Antibody design against a bacterial DUF4377 domain-containing protein

A surface that mixes oily and charged groups poses a chemical problem: a binder must cover the first without stripping water from the second and leaving them unpaired. This site on a bacterial DUF4377 domain-containing protein spread both kinds across strands and loops, and the binder was an antibody Fv. Every structure and effect on binding described here was computed, and none was measured.

Target sequence: MKYLALLALLSSSAFAGGIDSDCTLNGKKLYGKVQVVTSFADFKVEEVHSFPDLKVEKKSSFADDCGEWEFVDSFPDFTIEYVTSFPDFKVEFVSSFPGLP

Starting antibody: VH: QVQLQESGPGLVKPSQTLSLTCSFSGFSLTDAYMGVGWIRQPSGKGLEWLAHIDWEDEKYYNPSLKSRLTISKDTSKNQVSLKITSVTAADTAVYFCARLDLVHARFDDWGQGTLVTVSS VL: DIQMTQSTSSLSASVGDRVTITCRASQDINKKLSWYQQKPGKAVKLLIYYALLLASGVPSRFSGSGSGTDYTLTISSLQQEDFATYFCLQMNSNPRTFGQGTKLEIK

Modelled complex:
């Protein structure tokens, strides 16, 4: 059945940390303008110092590629909430070479 | 290791300008969303935020002292300076500098503080 | 300006006690609240940020909670080294404002 094949493709593309190879999760690119919120975020994120799902470089502008995040107070591309357990993905903040590990 | 250290004159006469320097290591003010803030504590009293400067050279001042405060940085020397003009006895306090992390909304590393006494 | 109120200026407790310290903001601060520990002769130490996140190297007996205007620092089993003064700080808006502090003393 067409829907079974589509579901299987979706589940196989959402592996290892939940982030797709094109740097998307739940249809959202994991780069651009990011707002930290305290509830109802697009993603729950755990900050780690090893074995991240995504390496993030904090950018002041031109966050145009995987793992490049510009933090904003309004009009974000996506929102995050920092958590200590049960994250959607784990982030390590890096000074260079952002992206998928 | 992140370290911050305040230096100042110890004793300042009323009406003079108080100058403080924060020297730090283990991070740079070229690091995005980082900053350095100044906090003071009069003897036996609470903490008062005075000012901070960020990686983009944006400066923020406590409105209650705004006209008397000047904050600046020298990124190449890993130093931040604070000047307080027209000091009075009310400016006697321990002065701390601390690293500001704007992404995490916190002062995560503090200096030990330096005592400044304003006395005639 | 956002006023931060720690209604208890001094609190007595014994080693092993569960201790709570409260902090109230004059308006919603969106969990942009941090907790600090100050001991005589020591640098001020960050304990908690974003109301609930434990800072690196801080023992797990410390925890934070709250939202809106009401926030709590909890020490689940008080240790000898935990006798100190505790401050909250709001980072939602300028000016950044501290609570007046709560001194935790030996009973």
């Amino acid at each position: 059945m067409k829907y079974l094949a589509l579901l299987a493709l979706l589940s196989s593309s959402a592996f290892a940390g939940g982030i797709d190879s094109d740097c998307t999760l739940n249809g959202k690119k994991l780069y651009g303008k990011v707002q930290v919120v305290t509830s109802f975020a697009d993603f729950k994120v755990e900050e780690v110092h090893s074995f991240p799902d995504l390496k993030v470089e904090k950018k002041s502008s031109f966050a145009d590629d995987c793992g490049e995040w510009e933090f904003v107070d309004s009009f974000p591309d996506f929102t995050i909430e920092y958590v200590t357990s049960f994250p959607d993905f784990k982030v390590e903040f890096v000074s260079s070479f952002p992206g998928l590990p | 290791q992140v370290q911050l250290q305040e230096s100042g004159p110890g004793l300042v006469k009323p009406s003079q300008t108080l100058s403080l320097t924060c020297s730090f290591s283990g991070f740079s003010l070229t690091d995005a969303y980082m900053g350095v803030g100044w906090i003071r504590q009069p003897s036996g009293k609470g903490l008062e935020w005075l000012a901070h400067i960020d990686w983009e050279d944006e400066k923020y001042y406590n409105p209650s002292l705004k006209s008397r405060l000047t904050i600046s940085k020298d990124t190449s020397k890993n130093q931040v300076s604070l000047k307080i003009t027209s000091v009075t006895a009310a400016d006697t306090a321990v002065y701390f500098c601390a690293r500001l992390d704007l992404v995490h909304a916190r002062f995560d590393d503090w200096g030990q503080g330096t005592l400044v006494t304003v006395s005639s | 300006d956002i006023q931060m109120t720690q209604s208890t200026s001094s609190l007595s407790a014994s080693v092993g006690d569960r201790v709570t310290i409260t902090c109230r903001a004059s308006q919603d601060i969106n969990k942009k609240l941090s907790w600090y520990q100050q001991k005589p002769g020591k640098a001020v130490k960050l304990l908690i940020y974003y109301a609930l996140l434990l800072a690196s190297g801080v023992p797990s007996r410390f925890s934070g909670s709250g939202s809106g205007t009401d926030y709590t620092l909890t020490i689940s089993s008080l240790q000898q080294e935990d006798f100190a003064t505790y401050f909250c700080l709001q980072m939602n808006s300028n000016p950044r404002t501290f609570g007046q502090g709560t001194k935790l003393e030996i009973k």

Numbering runs sequentially along each chain. Antibody residues are marked heavy or light, and unmarked residues belong to the target. Each round was built on, and compared with, the best design so far, called the template.

Round 1 combined heavy M34→S and E56→I with light Y49→I and Y50→R. Light Y50 had rested against target V36 and Y82, heavy M34 grazed K58, light Y49 grazed E47, and heavy E56 had no stable partner. The variant was predicted to bind much worse, and its placement was uncertain. A charged arginine plausibly suited the V36 and Y82 patch poorly, though no mutation was isolated.

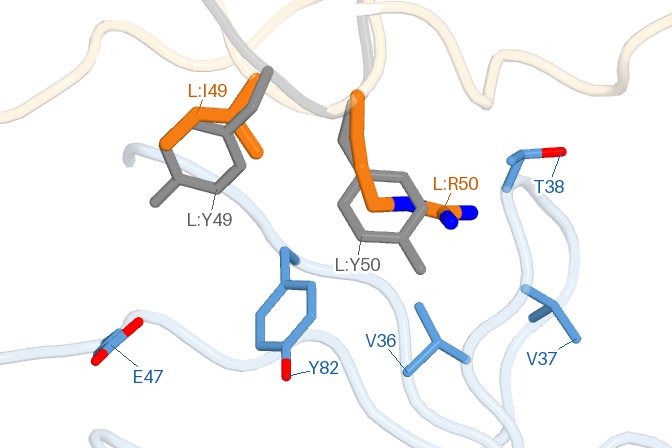
Light Y50→R and Y49→I overlaid on the template's pose near target V36, E47 and Y82, with old side chains gray, new ones orange and target residues blue. Throughout, dashed lines are the polar contacts of just the one model drawn; the discussion ignores those that don't recur across predictions.

Round 2 tried light N30→D, Y49→E, Y50→K and L53→I. Light Y50 and L53 had together covered target V36, Y82 and V83, while light N30 and Y49 only brushed T38 and E47. Predicted affinity decreased sharply, and no reliable complex emerged. Charge had again replaced an aromatic ring on a nonpolar patch, and the new glutamate may also have repelled E47.

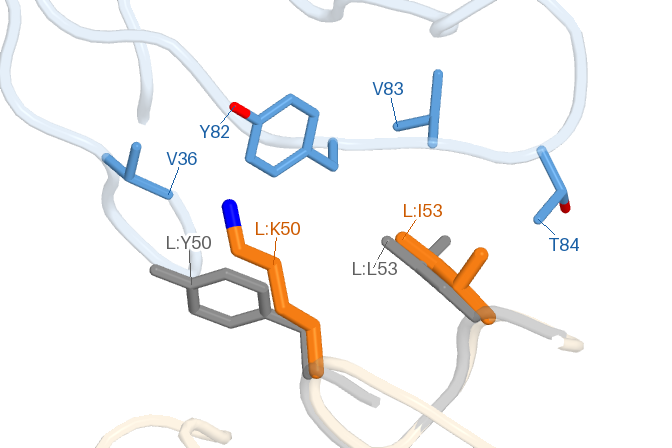
Light Y50→K and L53→I overlaid on the template's pose beside target V36, Y82 and V83.

In round 3, heavy E56→Y changed a residue without steady contacts, while light N30→V and K31→T changed one that grazed target T38 and one that lay against it. This was expected to reduce affinity. The pose was uncertain, but the shorter threonine may have failed to reach T38.

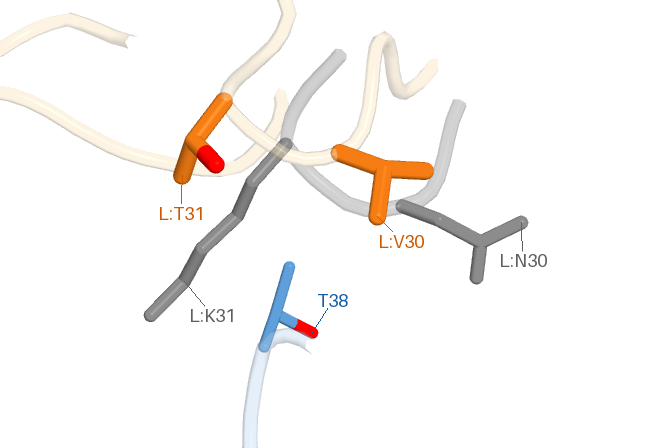
Light K31→T and N30→V near target T38.

Round 4 made heavy Y33→L and H104→V. The tyrosine had packed against target K58 and F71 and hydrogen-bonded to the backbone of K59 and F71. The histidine had bonded to E47 and touched Y82 and F93. The pair was predicted to be very harmful, leaving no dependable pose. Both replacements were smaller and lacked polar side-chain atoms, so two anchors probably weakened at once.

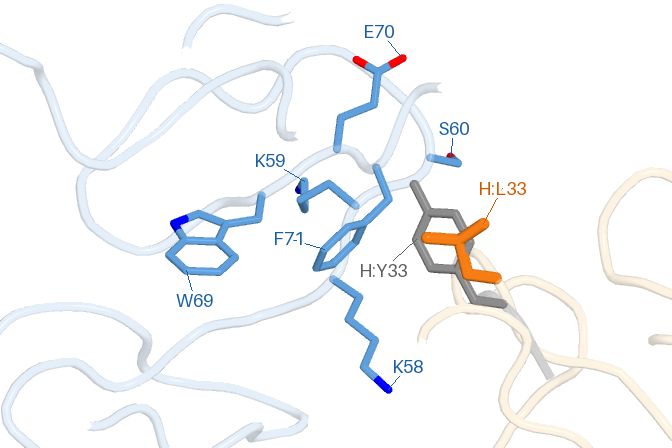
Heavy Y33→L beside target K58, K59 and F71.

Round 5 introduced light N30→S and Y49→F, where the old residues skimmed target T38 and E47. These were predicted to be harmless but no improvement, so the template stayed. Both faint contacts persisted, suggesting that neither the amide nor the hydroxyl had contributed much.

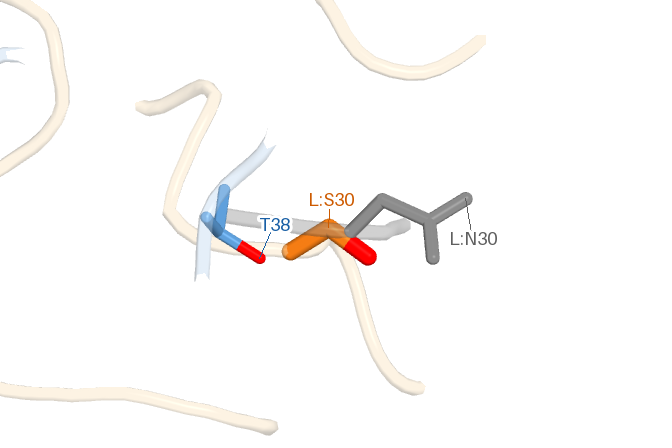
Light N30→S near target T38.

Round 6 paired heavy V103→T, at a residue touching target F71, with light S56→Y, at one lacking a steady contact. Predicted affinity increased, and both mutations entered the template. The threonine kept F71, packed against and hydrogen-bonded to K58, and made a backbone hydrogen bond with Y82. Heavy D101 gained a salt bridge to K58, and light Y56 reached H49. Threonine resembles valine but carries a hydroxyl, which probably suited a spot shared by a ring and a lysine, although the tyrosine may share the credit.

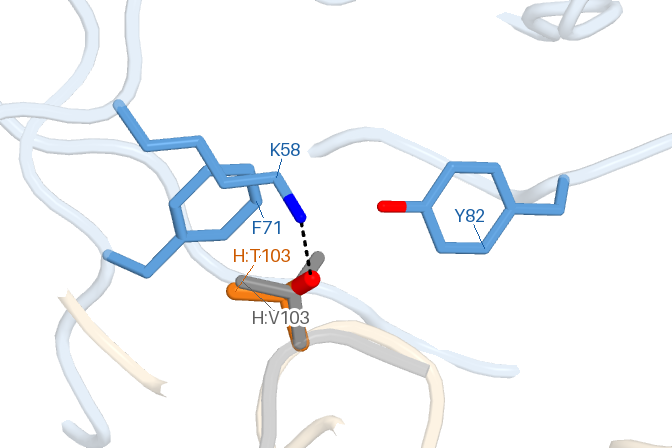
Heavy V103→T among target K58, F71 and Y82.

Round 7 tested light K31→Y and A55→P. The lysine had lain against target T38, and the alanine had no regular partner. A large decrease in affinity was predicted. With the pose unresolved, contacts offered no explanation.

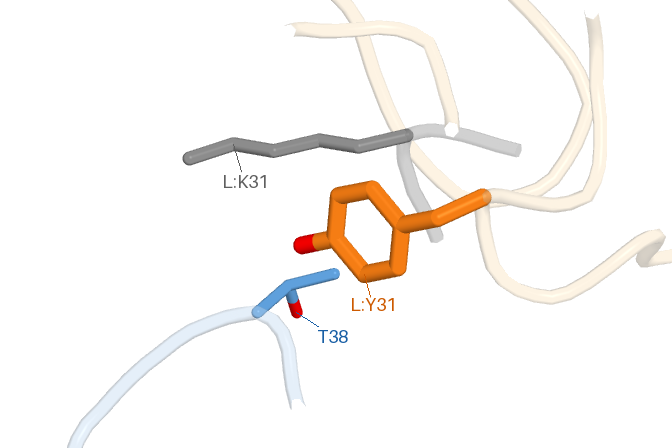
Light K31→Y near target T38.

Round 8 brought together heavy H104→M, light Y49→G and light A55→P. The histidine had bonded to target E47 and packed against E47, Y82 and F93; the tyrosine grazed E47, and the alanine held no contact. This design was predicted to bind better and became the template. Methionine gave up E47 but kept both aromatic rings. Light L52 gained Y82 and V83, light L54 formed a backbone hydrogen bond with H49, and the proline brushed H49. Heavy T103 lost its bond to Y82, and light L53 lost V83. Glycine and proline may together have let the light chain's second binding loop settle differently.

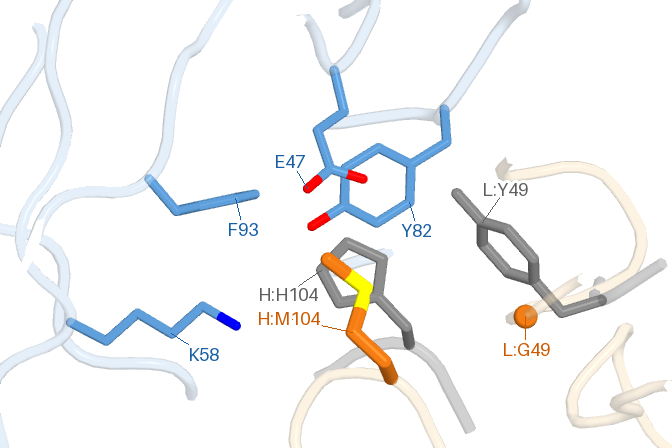
Heavy H104→M and light Y49→G near target E47, Y82 and F93.

Round 9 made heavy Y33→W, light L52→I and light Y56→M. These positions had contacted target K58, K59 and F71; Y82, V83 and T84; and H49, respectively. The set was expected to reduce affinity. Both light-chain replacements retained their contacts, but tryptophan kept only the K58 packing and the K59 backbone bond, and heavy M104 left Y82. The larger ring's loss of F71 seemed the likeliest cause.

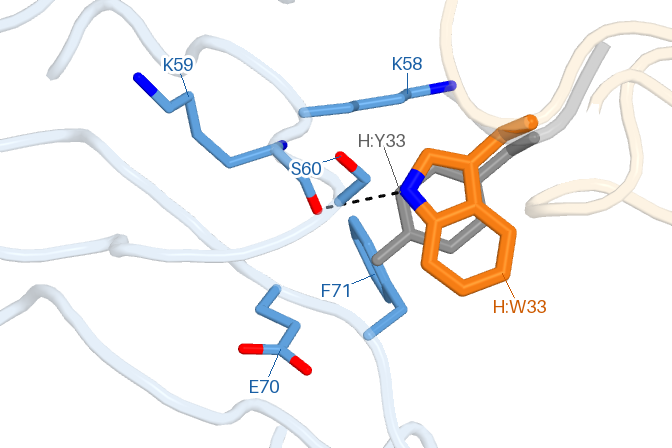
Heavy Y33→W beside target K58, K59 and F71.

In round 10, heavy T103→Q replaced a partner of target K58 and F71, light N30→H a residue grazing T38, and light L54→Q one whose backbone bonded with H49. The model predicted far worse binding and gave no trustworthy pose. Glutamine may have been too long for a space that accepted valine and threonine.

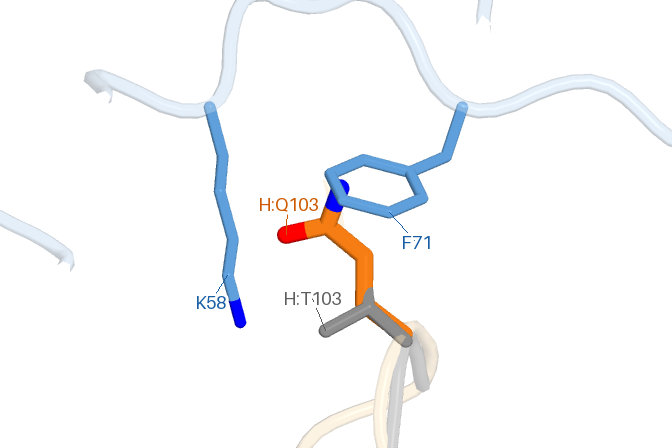
Heavy T103→Q overlaid on the template's pose beside target K58 and F71.

Round 11 combined heavy Y33→H, L100→H and M104→I with light S93→N. Heavy Y33 had held target K58, K59 and F71, heavy M104 had covered Y82 and F93, and the other two lacked stable contacts. Predicted affinity fell steeply, and placement was uncertain. Histidine may have fallen short of the target backbone, and isoleucine, branched like the earlier valine, may have fitted the aromatic pair poorly.

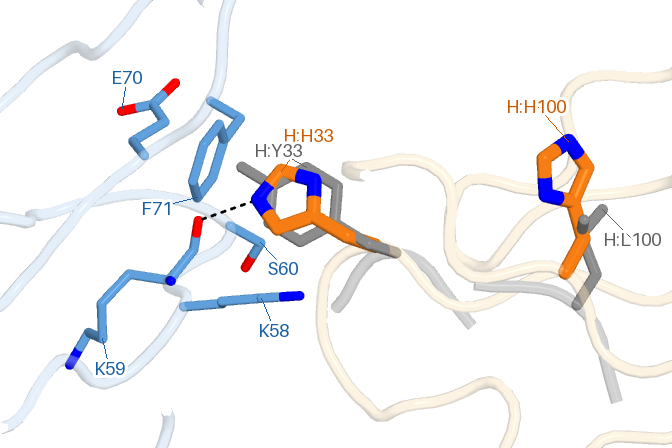
Heavy Y33→H and L100→H near target K58, K59 and F71.

Round 12 joined heavy D31→E, which had no steady partner, to light K31→Y at target T38. The combination was predicted to be harmful. Tyrosine still packed against T38 and the glutamate found no partner, while light L52 lost Y82. Such small differences did not clearly explain the result.

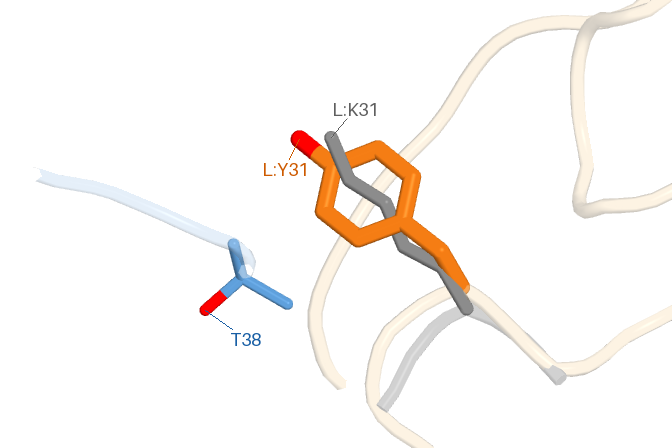
Light K31→Y against target T38.

Round 13 tried heavy Y33→W and D101→A with light N30→Y and L53→K. The heavy residues had supplied the K58, K59 and F71 contacts and the K58 salt bridge; light N30 brushed T38, and light L53 leaned on Y82. These changes were expected to reduce affinity greatly, and no convincing pose remained. Removing the lysine's counter-charge while disturbing both aromatic patches probably cost too much.

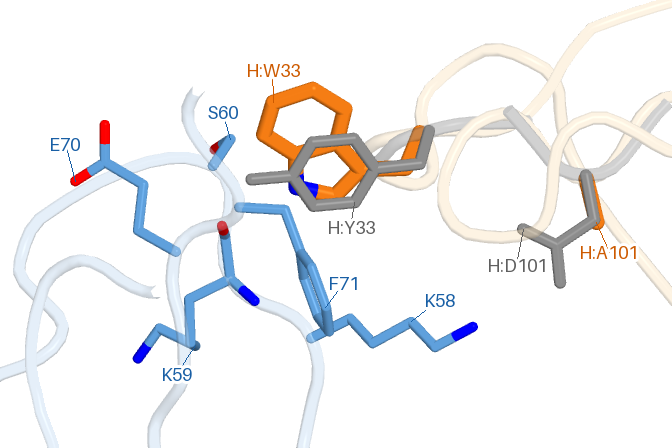
Heavy Y33→W and D101→A overlaid on the template's pose near target K58, K59 and F71.

Round 14 made heavy Y33→F, removing the hydroxyl from the residue bonded to the target's K59 and F71 backbone, and light P55→R, where proline grazed H49. The design was predicted to bind much worse. Phenylalanine still packed against K58 and F71, and heavy A32 picked up K59, but both hydrogen bonds vanished. The arginine found no partner, light L54 and Y56 lost their backbone bonds with H49, and light L52 left Y82. The missing hydroxyl and a loosened light-chain loop could each have contributed.

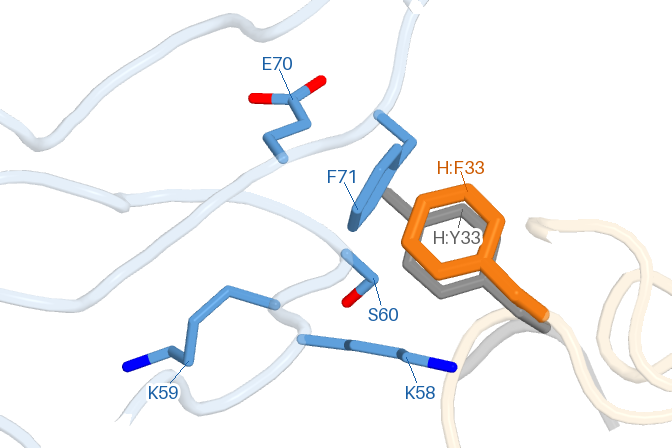
Heavy Y33→F beside target K58, K59 and F71.

Round 15 combined heavy Y60→T with light I29→V, N30→E and K31→Y. The first two positions had no steady contacts, light N30 grazed target T38, and light K31 packed against it. The set was expected to enhance affinity and became the template. Light E30 and Y31 both packed against T38, though light L52 lost Y82, V83 and T84. Fuller coverage of T38 may have helped, but light K31→Y had also appeared in two poorer variants, so any benefit probably depended on its companions.

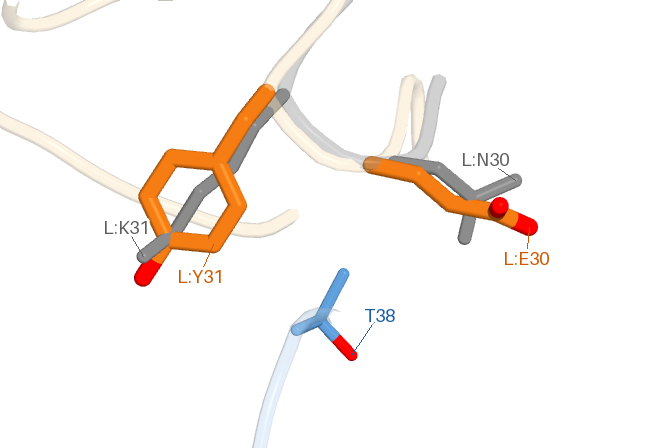
Light K31→Y and N30→E around target T38.

That design was the best overall, with a confidently modelled interface and much better predicted binding than the start. It carried heavy Y60→T, V103→T and H104→M, and light I29→V, N30→E, K31→Y, Y49→G, A55→P and S56→Y.

Final antibody: VH: QVQLQESGPGLVKPSQTLSLTCSFSGFSLTDAYMGVGWIRQPSGKGLEWLAHIDWEDEKTYNPSLKSRLTISKDTSKNQVSLKITSVTAADTAVYFCARLDLTMARFDDWGQGTLVTVSS VL: DIQMTQSTSSLSASVGDRVTITCRASQDVEYKLSWYQQKPGKAVKLLIGYALLLPYGVPSRFSGSGSGTDYTLTISSLQQEDFATYFCLQMNSNPRTFGQGTKLEIK

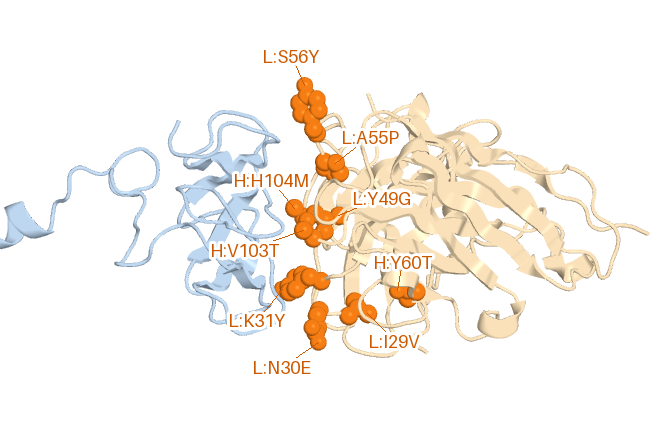
The whole final complex, with the target pale blue, the antibody pale orange and side chains that differ from the start as orange spheres.

The predictions favored surrounding target K58 and F71 with a tyrosine at heavy 33 for packing and backbone hydrogen bonds, an aspartate at heavy 101 for charge, and a compact threonine at heavy 103. On the V36, Y82 and F93 patch, they favored light Y50, light L53 and a flexible, nonpolar methionine at heavy 104; a hydrogen bond to E47 appeared dispensable. Target H49 was held by backbone bonds with light L54 and Y56 and by the tyrosine ring, with glycine at light 49 and proline at light 55. Target T38 was covered by light E30 and Y31 together.

The predictions argued against replacing heavy Y33, removing the charge of heavy D101, lengthening heavy 103, putting valine or isoleucine at heavy 104, or placing positive charge at light 50, 53 or 55. Every round changed several residues, so these preferences remain inferences from combinations.